# Mutating a minibinder against a histidine kinase

The target is a histidine kinase, or possibly one domain of it.

Target sequence: MDGIAIADWRIGCSGFYYKEWREVFYPSSLPQKDWFSYYCQHFNTIEINSSFYKQPSLKSFNTWYETSPADFLFTIKAPRTITHYNKFNEVEGLVIDFYEVISSGLRDKTGCVLFQTPPSFTYTEERLALLLKNLNPLFKNVVEFRHISWWNNTVMEEFKKHHLTFSGLSYPSALPDGVVLFNDPVYYRFHGKPVLYKSLYTGQEIIAFAKSIMQGPQQVFVYFNNTWGTSALTNAKQLIALTNTAR

Starting binder: MKMSEEELFKHFKQAVEMFKESDNKEMRRQLKDRAFDLIEEILENNGLSKTAREMIKEYREIKKR

Computed backbone of the complex, before any changes:
């Protein structure tokens, strides 16, 4: 197990603000205002998911930048207005504004930018063209699809050609759950399977995942979104221990 | 590689049960979104079936909360 020698592992959770983590992760004496700084002492990355519902202000991004260690990386999930309400139709201004606030606030701590699309976002050539038009190639763009039609050779070839990351996922659905290895960075989200947000992955499942990506990418981002109770903490710590990315 | 109508309904009921159990505002919002996505999927796969109508009725109740 000592030799999972990917150059850079970024392993964390989707969000950090969970009351059920009190006394398990956050000490009982630790005020909630200090939870983010405490999280940063134990993880080298976070996937900010509250941005899906409301884009954070520049002030919020600046505060996260100032609080986090120098080597910490943020992934920011795109607002649902871009991915779900508009499905990339006529979103140029929204997407430009989103990238600008991220780069201005998080600067060199910007990791990936995550665009998760709804199940109704089925593959068409027109929709692929909308992604290529709107996703700024200066960022590490990640797309997580929720419809099987995107698992096709044309999409994979275009993502490779345009340096877009096709996110892998573990999700309670009929979707493939393998790691998509042609990308650099590689991106993977654990949502909890068979029960969304709740299920704890076994140690054997975490070991199998780590082995599946032992060679290839220089950078890997993995986020645990099974944040019901403490499952995400347990599984993230297991993977960190396996990859020797302990801080 | 489609979930059956029975599987979609099972996942929907799990989301609704977890919604009712949770007092976490963000988790409840996510679970409502999950329930909605499952309704969209059953409509795409099976149309406005008896099961889809039942899911829509139940979704409307949790959306009010």
């Amino acid at each position: 197990m000592d030799g999972i020698a990917i150059a850079d592992w970024r392993i964390g959770c989707s969000g950090f603000y969970y009351k059920e983590w009190r006394e398990v992760f956050y000490p009982s004496s630790l005020p909630q205002k200090d939870w983010f700084s405490y999280y940063c002492q134990h993880f080298n990355t976070i996937e900010i998911n509250s941005s899906f519902y409301k884009q954070p202000s520049l002030k919020s991004f600046n505060t996260w930048y100032e609080t986090s260690p120098a080597d910490f990386l943020f992934t920011i999930k795109a607002p649902r207005t871009i991915t779900h309400y508009n499905k990339f139709n006529e979103v140029e201004g929204l997407v430009i504004d989103f990238y600008e606030v991220i780069s201005s606030g998080l600067r060199d701590k910007t990791g990936c930018v995550l665009f998760q699309t709804p199940p109704s976002f089925t593959y068409t050539e027109e929709r692929l063209a909308l992604l290529l038009k709107n996703l700024n190639p200066l960022f590490k763009n990640v797309v997580e699809f929720r419809h099987i039609s995107w698992w096709n050779n044309t999409v994979m070839e275009e993502f490779k050609k345009h340096h877009l990351t096709f996110s892998g996922l573990s999700y309670p659905s009929a979707l493939p759950d393998g790691v998509v290895l042609f990308n650099d960075p590689v991106y993977y989200r654990f949502h909890g399977k068979p029960v969304l947000y709740k299920s704890l992955y076994t140690g054997q499942e975490i070991i199998a995942f780590a082995k599946s990506i032992m060679q290839g990418p220089q950078q890997v981002f993995v986020y645990f979104n099974n944040t019901w109770g403490t499952s995400a903490l347990t599984n993230a710590k297991q993977l960190i221990a396996l990859t020797n990315t302990a801080r | 590689m489609k979930m059956s109508e029975e599987e979609l309904f099972k996942h929907f009921k799990q989301a609704v049960e977890m919604f009712k159990e949770s007092d976490n505002k963000e988790m409840r919002r996510q679970l409502k979104d999950r329930a909605f996505d499952l309704i969209e999927e059953i409509l795409e796969n099976n149309g406005l079936s008896k099961t889809a109508r039942e899911m829509i009725k139940e979704y409307r109740e949790i959306k009010k909360r």

Every complex described here is a computer model, and every binding outcome is predicted from it rather than measured.

## 1. Binder positions 21, 22 and 29

What happens with glutamine in place of Glu21 and methionine in place of both Ser22 and Arg29? In the starting binder, the first two rest against target Trp228 and the third against target Tyr53.

Predicted binding is weaker, so the start remains the running best. All three replacements keep those partners, but binder Met18 loses target Lys198. Removing a negative charge near that lysine may contribute.

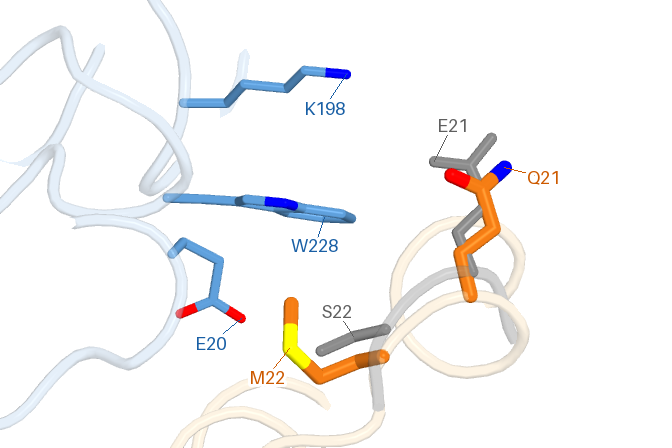
Binder mutations to Met22 and Gln21, with old side chains gray, new ones orange, and target Glu20, Lys198 and Trp228 blue. Each close-up shows one of several predicted models, with close polar atoms joined by dashes; the text follows the consensus of the predictions, so the two can differ.

## 2. Binder positions 11, 21 and 40

How does the binder fare with phenylalanine in place of His11, aspartate in place of Glu21 and asparagine in place of Glu40? His11 grazes target Pro172 and Pro194, Glu21 meets target Trp228, and Glu40 brushes target Ser120.

This design is far inferior by the score. Phe11 settles on Pro172 and Asp21 keeps Trp228, while Asn40 has no lasting partner. These modest changes hardly explain the drop.

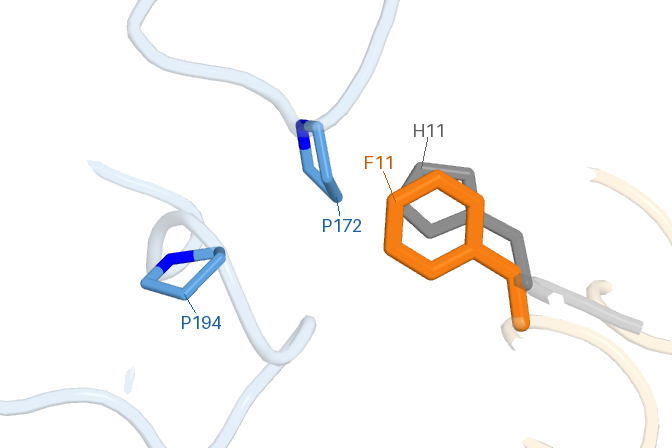
Phenylalanine in place of binder His11, beside target Pro172 and Pro194.

## 3. Binder positions 18, 21 and 33

What about phenylalanine in place of Met18, threonine in place of Glu21 and asparagine in place of Asp33? Met18 and Glu21 share target Trp228, Met18 also touches target Lys198, and Asp33 hydrogen-bonds to target Tyr53.

By the model, it is much less likely to bind. The binder cannot be placed reliably, so its contacts and the mutation responsible are unknown.

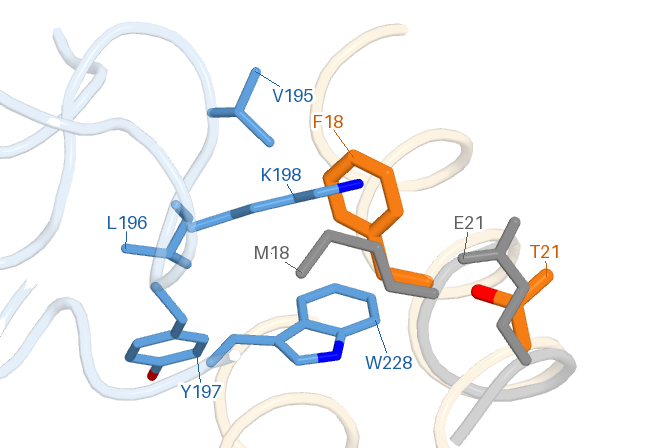
Binder mutations to Phe18 and Thr21, with target Tyr197, Lys198 and Trp228.

## 4. Binder positions 3, 21 and 37

What comes of leucine in place of Met3, aspartate in place of Glu21 and asparagine in place of Asp37? The originals contact target Ser173, Trp228 and Pro119, respectively.

The mutations are predicted to diminish binding sharply. Leu3 and Asp21 keep their partners, but Asn37 lets go of Pro119, and binder Arg34 loses its hydrogen bond to the backbone of target Pro172. The binder's second helix may sit less securely.

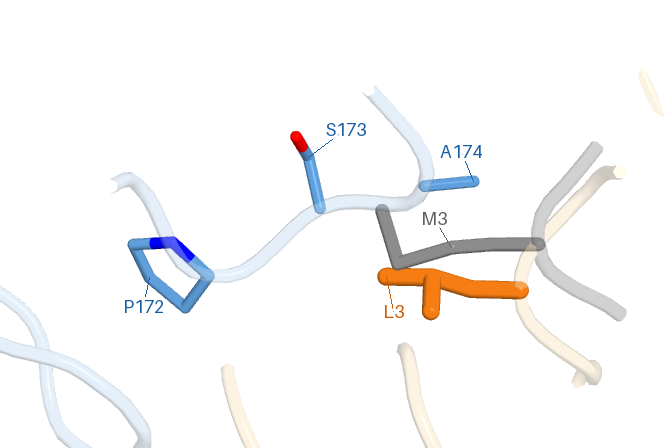
Leucine in place of binder Met3, near target Pro172, Ser173 and Ala174.

## 5. Binder positions 11, 22 and 30

What is the effect of arginine in place of His11 and asparagine in place of both Ser22 and Gln30? His11 skims target Pro172 and Pro194, Ser22 touches target Trp228, and Gln30 lies against target Tyr197.

Predicted binding is much weaker. Arg11 hydrogen-bonds to the Pro172 backbone, Asn22 to target Glu20, and Asn30 to target Tyr53. However, binder Arg34 and Asp33 lose their own bonds to Pro172 and Tyr53, and binder Met3 leaves target Ser173. The new bonds may largely displace old ones.

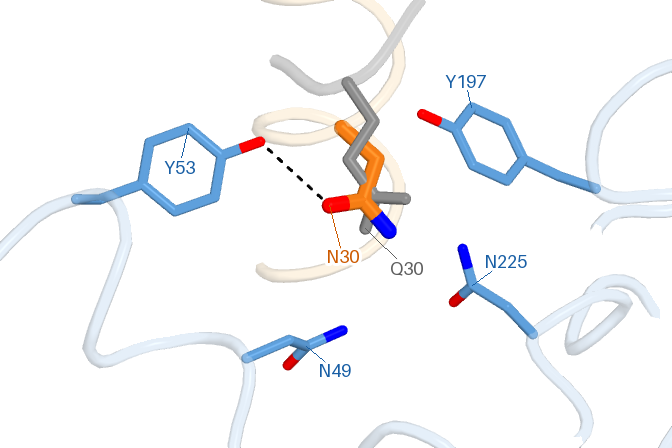
Asparagine in place of binder Gln30, with target Tyr53 and Tyr197.

## 6. Binder positions 1, 34 and 44

What follows from leucine in place of Met1, glutamate in place of Arg34 and methionine in place of Glu44? Met1 touches target Pro176. Arg34 hydrogen-bonds to target Tyr171 and the Pro172 backbone while leaning on Leu196, and Glu44 hydrogen-bonds to target His147.

The design is superior by the score and becomes the running best, carrying all three mutations forward. Glu34 holds Tyr171 and Leu196, Met44 covers target Pro119 and Ser120, and binder Glu40 gains a hydrogen bond to Ser120. Leu1 makes only glancing contact. An acid may suit position 34 because target Arg146 is nearby, and methionine plausibly suits the nonpolar proline ring, but neither effect is isolated.

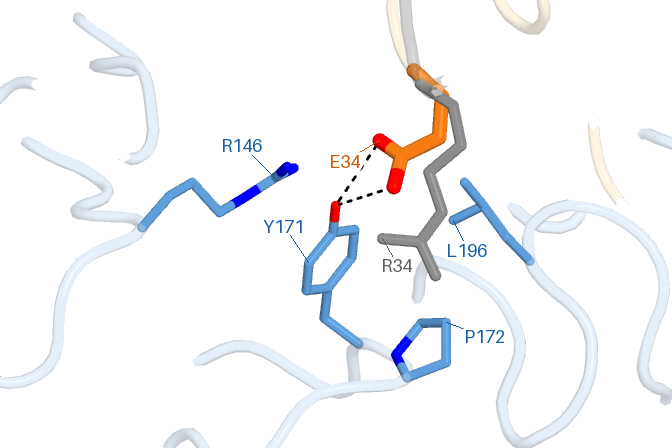
Glutamate in place of binder Arg34, among target Arg146, Tyr171, Pro172 and Leu196.

## 7. Binder positions 2, 18 and 34

What changes with arginine in place of Lys2, isoleucine in place of Met18 and arginine in place of Glu34? Lys2 grazes target Ala174, Met18 contacts target Lys198 and Trp228, and Glu34 engages target Tyr171 and Leu196.

The model rates this design less likely to bind. Those contacts survive, Arg34 regains the backbone of target Pro172, and binder Glu21 forms a salt bridge with Lys198. The contacts don't explain the decline, though positive charge at 34 might.

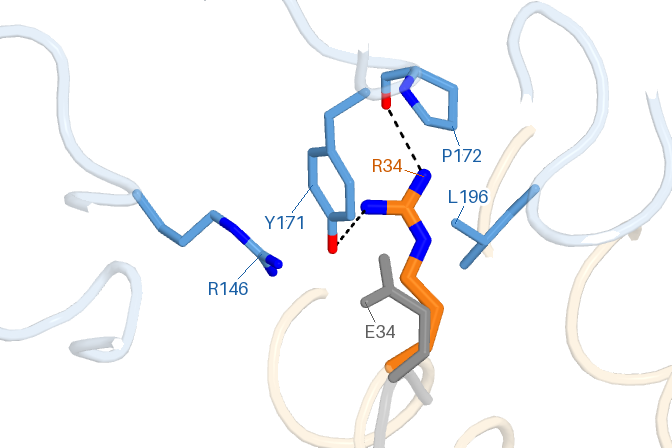
Arginine in place of binder Glu34, among target Arg146, Tyr171, Pro172 and Leu196.

## 8. Binder positions 14, 29 and 30

How about tryptophan in place of Gln14, methionine in place of Arg29 and asparagine in place of Gln30? Gln14 just reaches target Pro194 and Val195, while Arg29 and Gln30 rest on target Tyr53 and Tyr197, respectively.

Predicted binding is about the same, and the running best stays. Trp14 sits more fully on its partners, Met29 and Asn30 hydrogen-bond to Tyr53, and binder Glu26 picks up target Ser50. The extra contacts bring no evident net benefit.

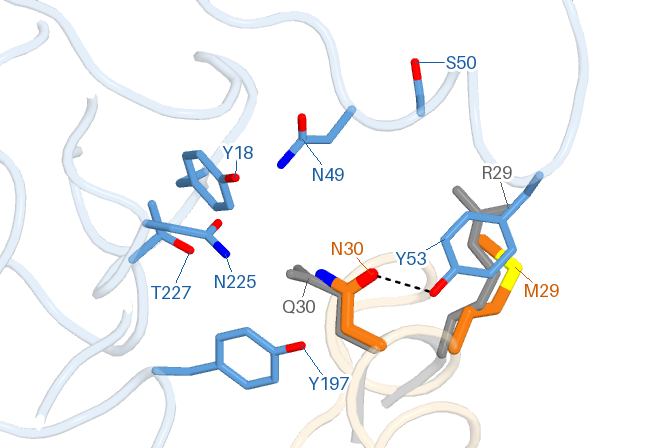
Binder mutations to Asn30 and Met29, with target Ser50, Tyr53 and Tyr197.

## 9. Binder positions 23, 27 and 31

What results from histidine in place of Asp23, tyrosine in place of Met27 and phenylalanine in place of Leu31? Asp23 sits near target Glu20, which is also negative. Met27 and Leu31 share target Tyr197, and Met27 also meets target Trp228.

By the score, the result is far inferior. His23 has no stable partner, Tyr27 trades Tyr197 for target Tyr18, Glu20 and Thr227 while keeping Trp228, and Phe31 spans Tyr197 and Trp228. Despite the added contacts, rigid rings may fit this aromatic patch less comfortably than methionine and leucine.

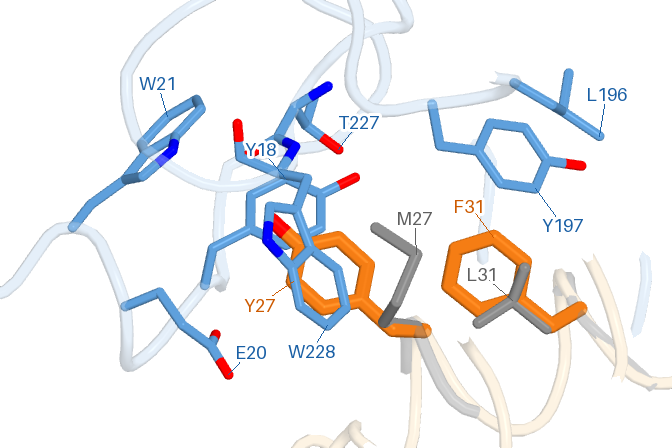
Binder mutations to Tyr27 and Phe31, with target Tyr18, Tyr197 and Trp228.

## 10. Binder positions 31, 33 and 40

What if the binder has glutamine in place of Leu31, tyrosine in place of Asp33 and phenylalanine in place of Glu40? Leu31 contacts target Tyr197, Asp33 hydrogen-bonds to target Tyr53 and pairs with target Arg80, and Glu40 hydrogen-bonds to target Ser120.

Binding is predicted to diminish greatly, and no trustworthy arrangement of the complex emerges. Losing two bonding acids and a nonpolar contact together is a possible cause.

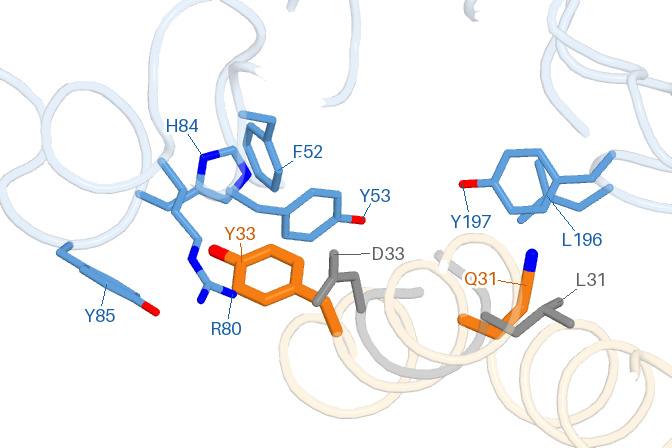
Binder mutations to Tyr33 and Gln31, with target Tyr53, Arg80 and Tyr197.

## 11. Binder positions 1, 30 and 34

How does a design do with valine in place of Leu1 and leucine in place of both Gln30 and Glu34? Leu1 brushes target Ile148 and Ala174, Gln30 lies on target Tyr197, and Glu34 hydrogen-bonds to target Tyr171 beside Leu196.

It is far less likely to bind, by the model. Val1 meets Ala174, Leu30 keeps Tyr197, and Leu34 touches Leu196 and Tyr197. Leucine's side chain cannot hydrogen-bond to Tyr171, which may be part of the cost.

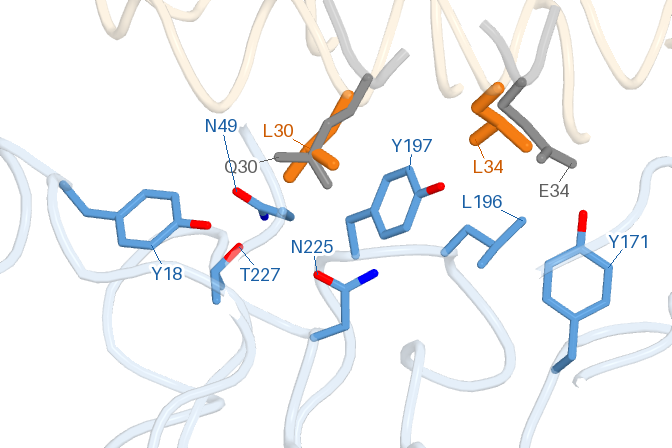
Binder mutations to Leu30 and Leu34, with target Tyr171, Leu196 and Tyr197.

## 12. Binder positions 3, 23 and 34

What happens with tryptophan in place of Met3, serine in place of Asp23 and lysine in place of Glu34? Met3 touches target Ser173, Asp23 neighbors target Glu20, and Glu34 holds target Tyr171 and Leu196.

Predicted binding is far weaker. Trp3 spreads across target Pro172 to Ala174, Ser23 finds no steady partner, and Lys34 keeps the glutamate's contacts. This fits a preference for negative charge at 34, although tryptophan's bulk could also matter.

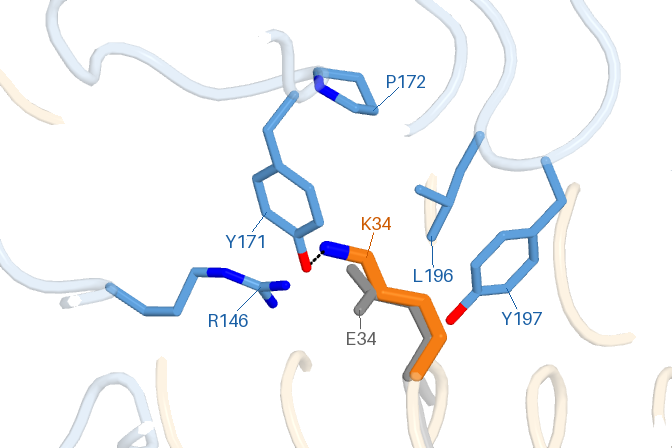
Lysine in place of binder Glu34, near target Arg146, Tyr171 and Leu196.

## 13. Binder positions 3, 11 and 37

What about phenylalanine in place of Met3, tyrosine in place of His11 and valine in place of Asp37? In the running best, these rest on target Ser173, Pro172 and Pro119, respectively.

The combination is markedly inferior by the score. All three partners remain and Phe3 adds target Ala174, but binder Asp33 loses its hydrogen bond to target Tyr53. Valine, a poor helix former, might unsettle Asp33 from one turn away.

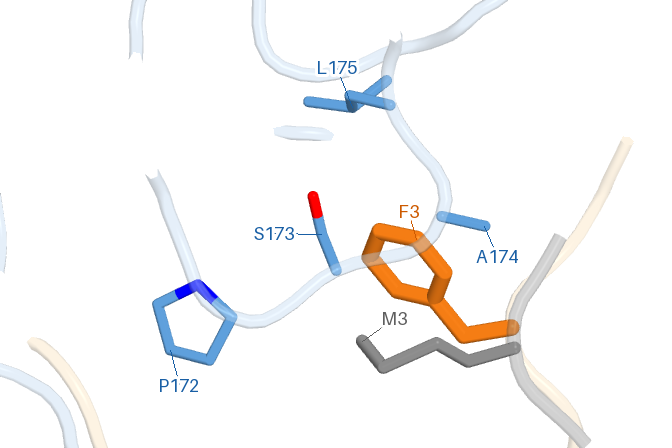
Phenylalanine in place of binder Met3, beside target Ser173 and Ala174.

## 14. Binder positions 27, 30 and 44

What comes of leucine in place of Met27, serine in place of Gln30 and threonine in place of Met44? Met27 bridges target Tyr197 and Trp228, Gln30 touches Tyr197, and Met44 covers target Pro119 and Ser120.

These mutations are predicted to diminish binding. Ser30 keeps Tyr197, but Leu27 loses it, and Thr44 only skims its patch. Methionine's reach probably helps at one or both sites.

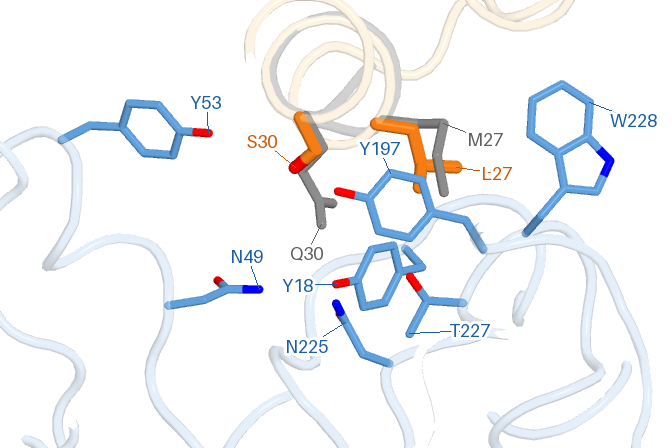
Binder mutations to Leu27 and Ser30, with target Tyr197 and Trp228.

## 15. Binder positions 30, 40 and 41

What is the effect of arginine in place of Gln30, aspartate in place of Glu40 and leucine in place of Glu41? Gln30 meets target Tyr197, Glu40 hydrogen-bonds to target Ser120, and Glu41 leans on target Pro119.

By the score it is roughly level with the running best, which stays. The old contacts persist, and Arg30 adds hydrogen bonds to target Tyr18, Asn225 and Thr227. The cost of stripping water from arginine may offset them.

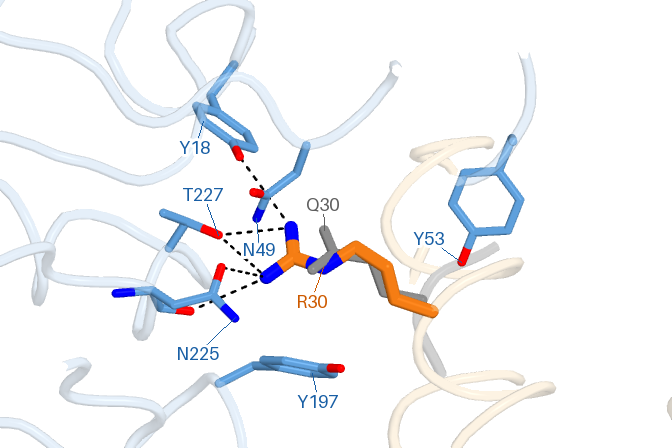
Arginine in place of binder Gln30, among target Tyr18, Tyr197, Asn225 and Thr227.

## 16. Binder positions 24, 26 and 41

How does the binder fare with arginine in place of Asn24, methionine in place of Glu26 and leucine in place of Glu41? Asn24, in the loop between the helices, hydrogen-bonds to target Glu20. Glu26 grazes target Tyr17, and Glu41 touches target Pro119.

Predicted binding is stronger, and all three mutations are kept. Arg24 forms a salt bridge with Glu20, lies against target Tyr18 and hydrogen-bonds to the backbone of target Thr227. Met26 nestles against target Asn49, Ser50 and Tyr53, and binder Asp23 no longer sits close to Glu20's like charge. Leu41 simply keeps Pro119, as in design 15, so the gain probably comes from Arg24, Met26 or both.

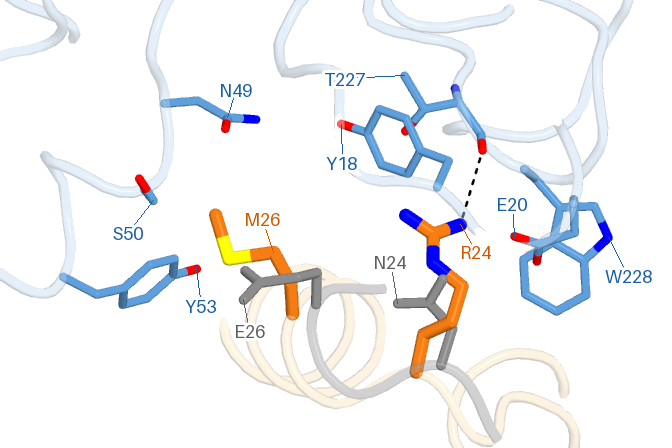
Binder mutations to Arg24 and Met26, with target Tyr18, Glu20, Ser50 and Tyr53.

## What this target wants

Design 16 is the best overall, and its modeled interface is confident. It differs from the start by Leu1, Arg24, Met26, Glu34, Leu41 and Met44.

Final binder: LKMSEEELFKHFKQAVEMFKESDRKMMRRQLKDEAFDLIELILMNNGLSKTAREMIKEYREIKKR

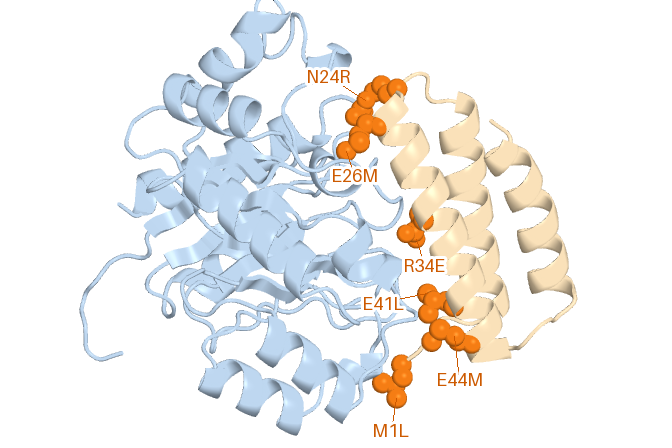
The final complex, with the target pale blue, the binder pale orange and the changed side chains as orange spheres.

Mutations always came in groups, so preferences at single positions are inferences. The predictions favor flexible nonpolar side chains on the target's rings: binder Met18, Met27 and Leu31 around target Tyr197 and Trp228, binder Met26 by target Tyr53, and binder Met44 on target Pro119.

They also favor well-placed charges. Binder Arg24 pairs with target Glu20, while the second helix presents Asp33, Glu34 and Glu40 to target Tyr53, Tyr171 and Ser120. Binder Met3, His11, Glu21 and Asp37 look worth keeping, since every design that changes them has weaker predicted binding. Position 30 appears to tolerate other polar residues.

The predictions disfavor aromatic bulk at binder positions 27 and 31, a positive or purely nonpolar side chain at 34, and a short one at 44. Extra contacts alone are a poor guide, especially when they displace existing ones.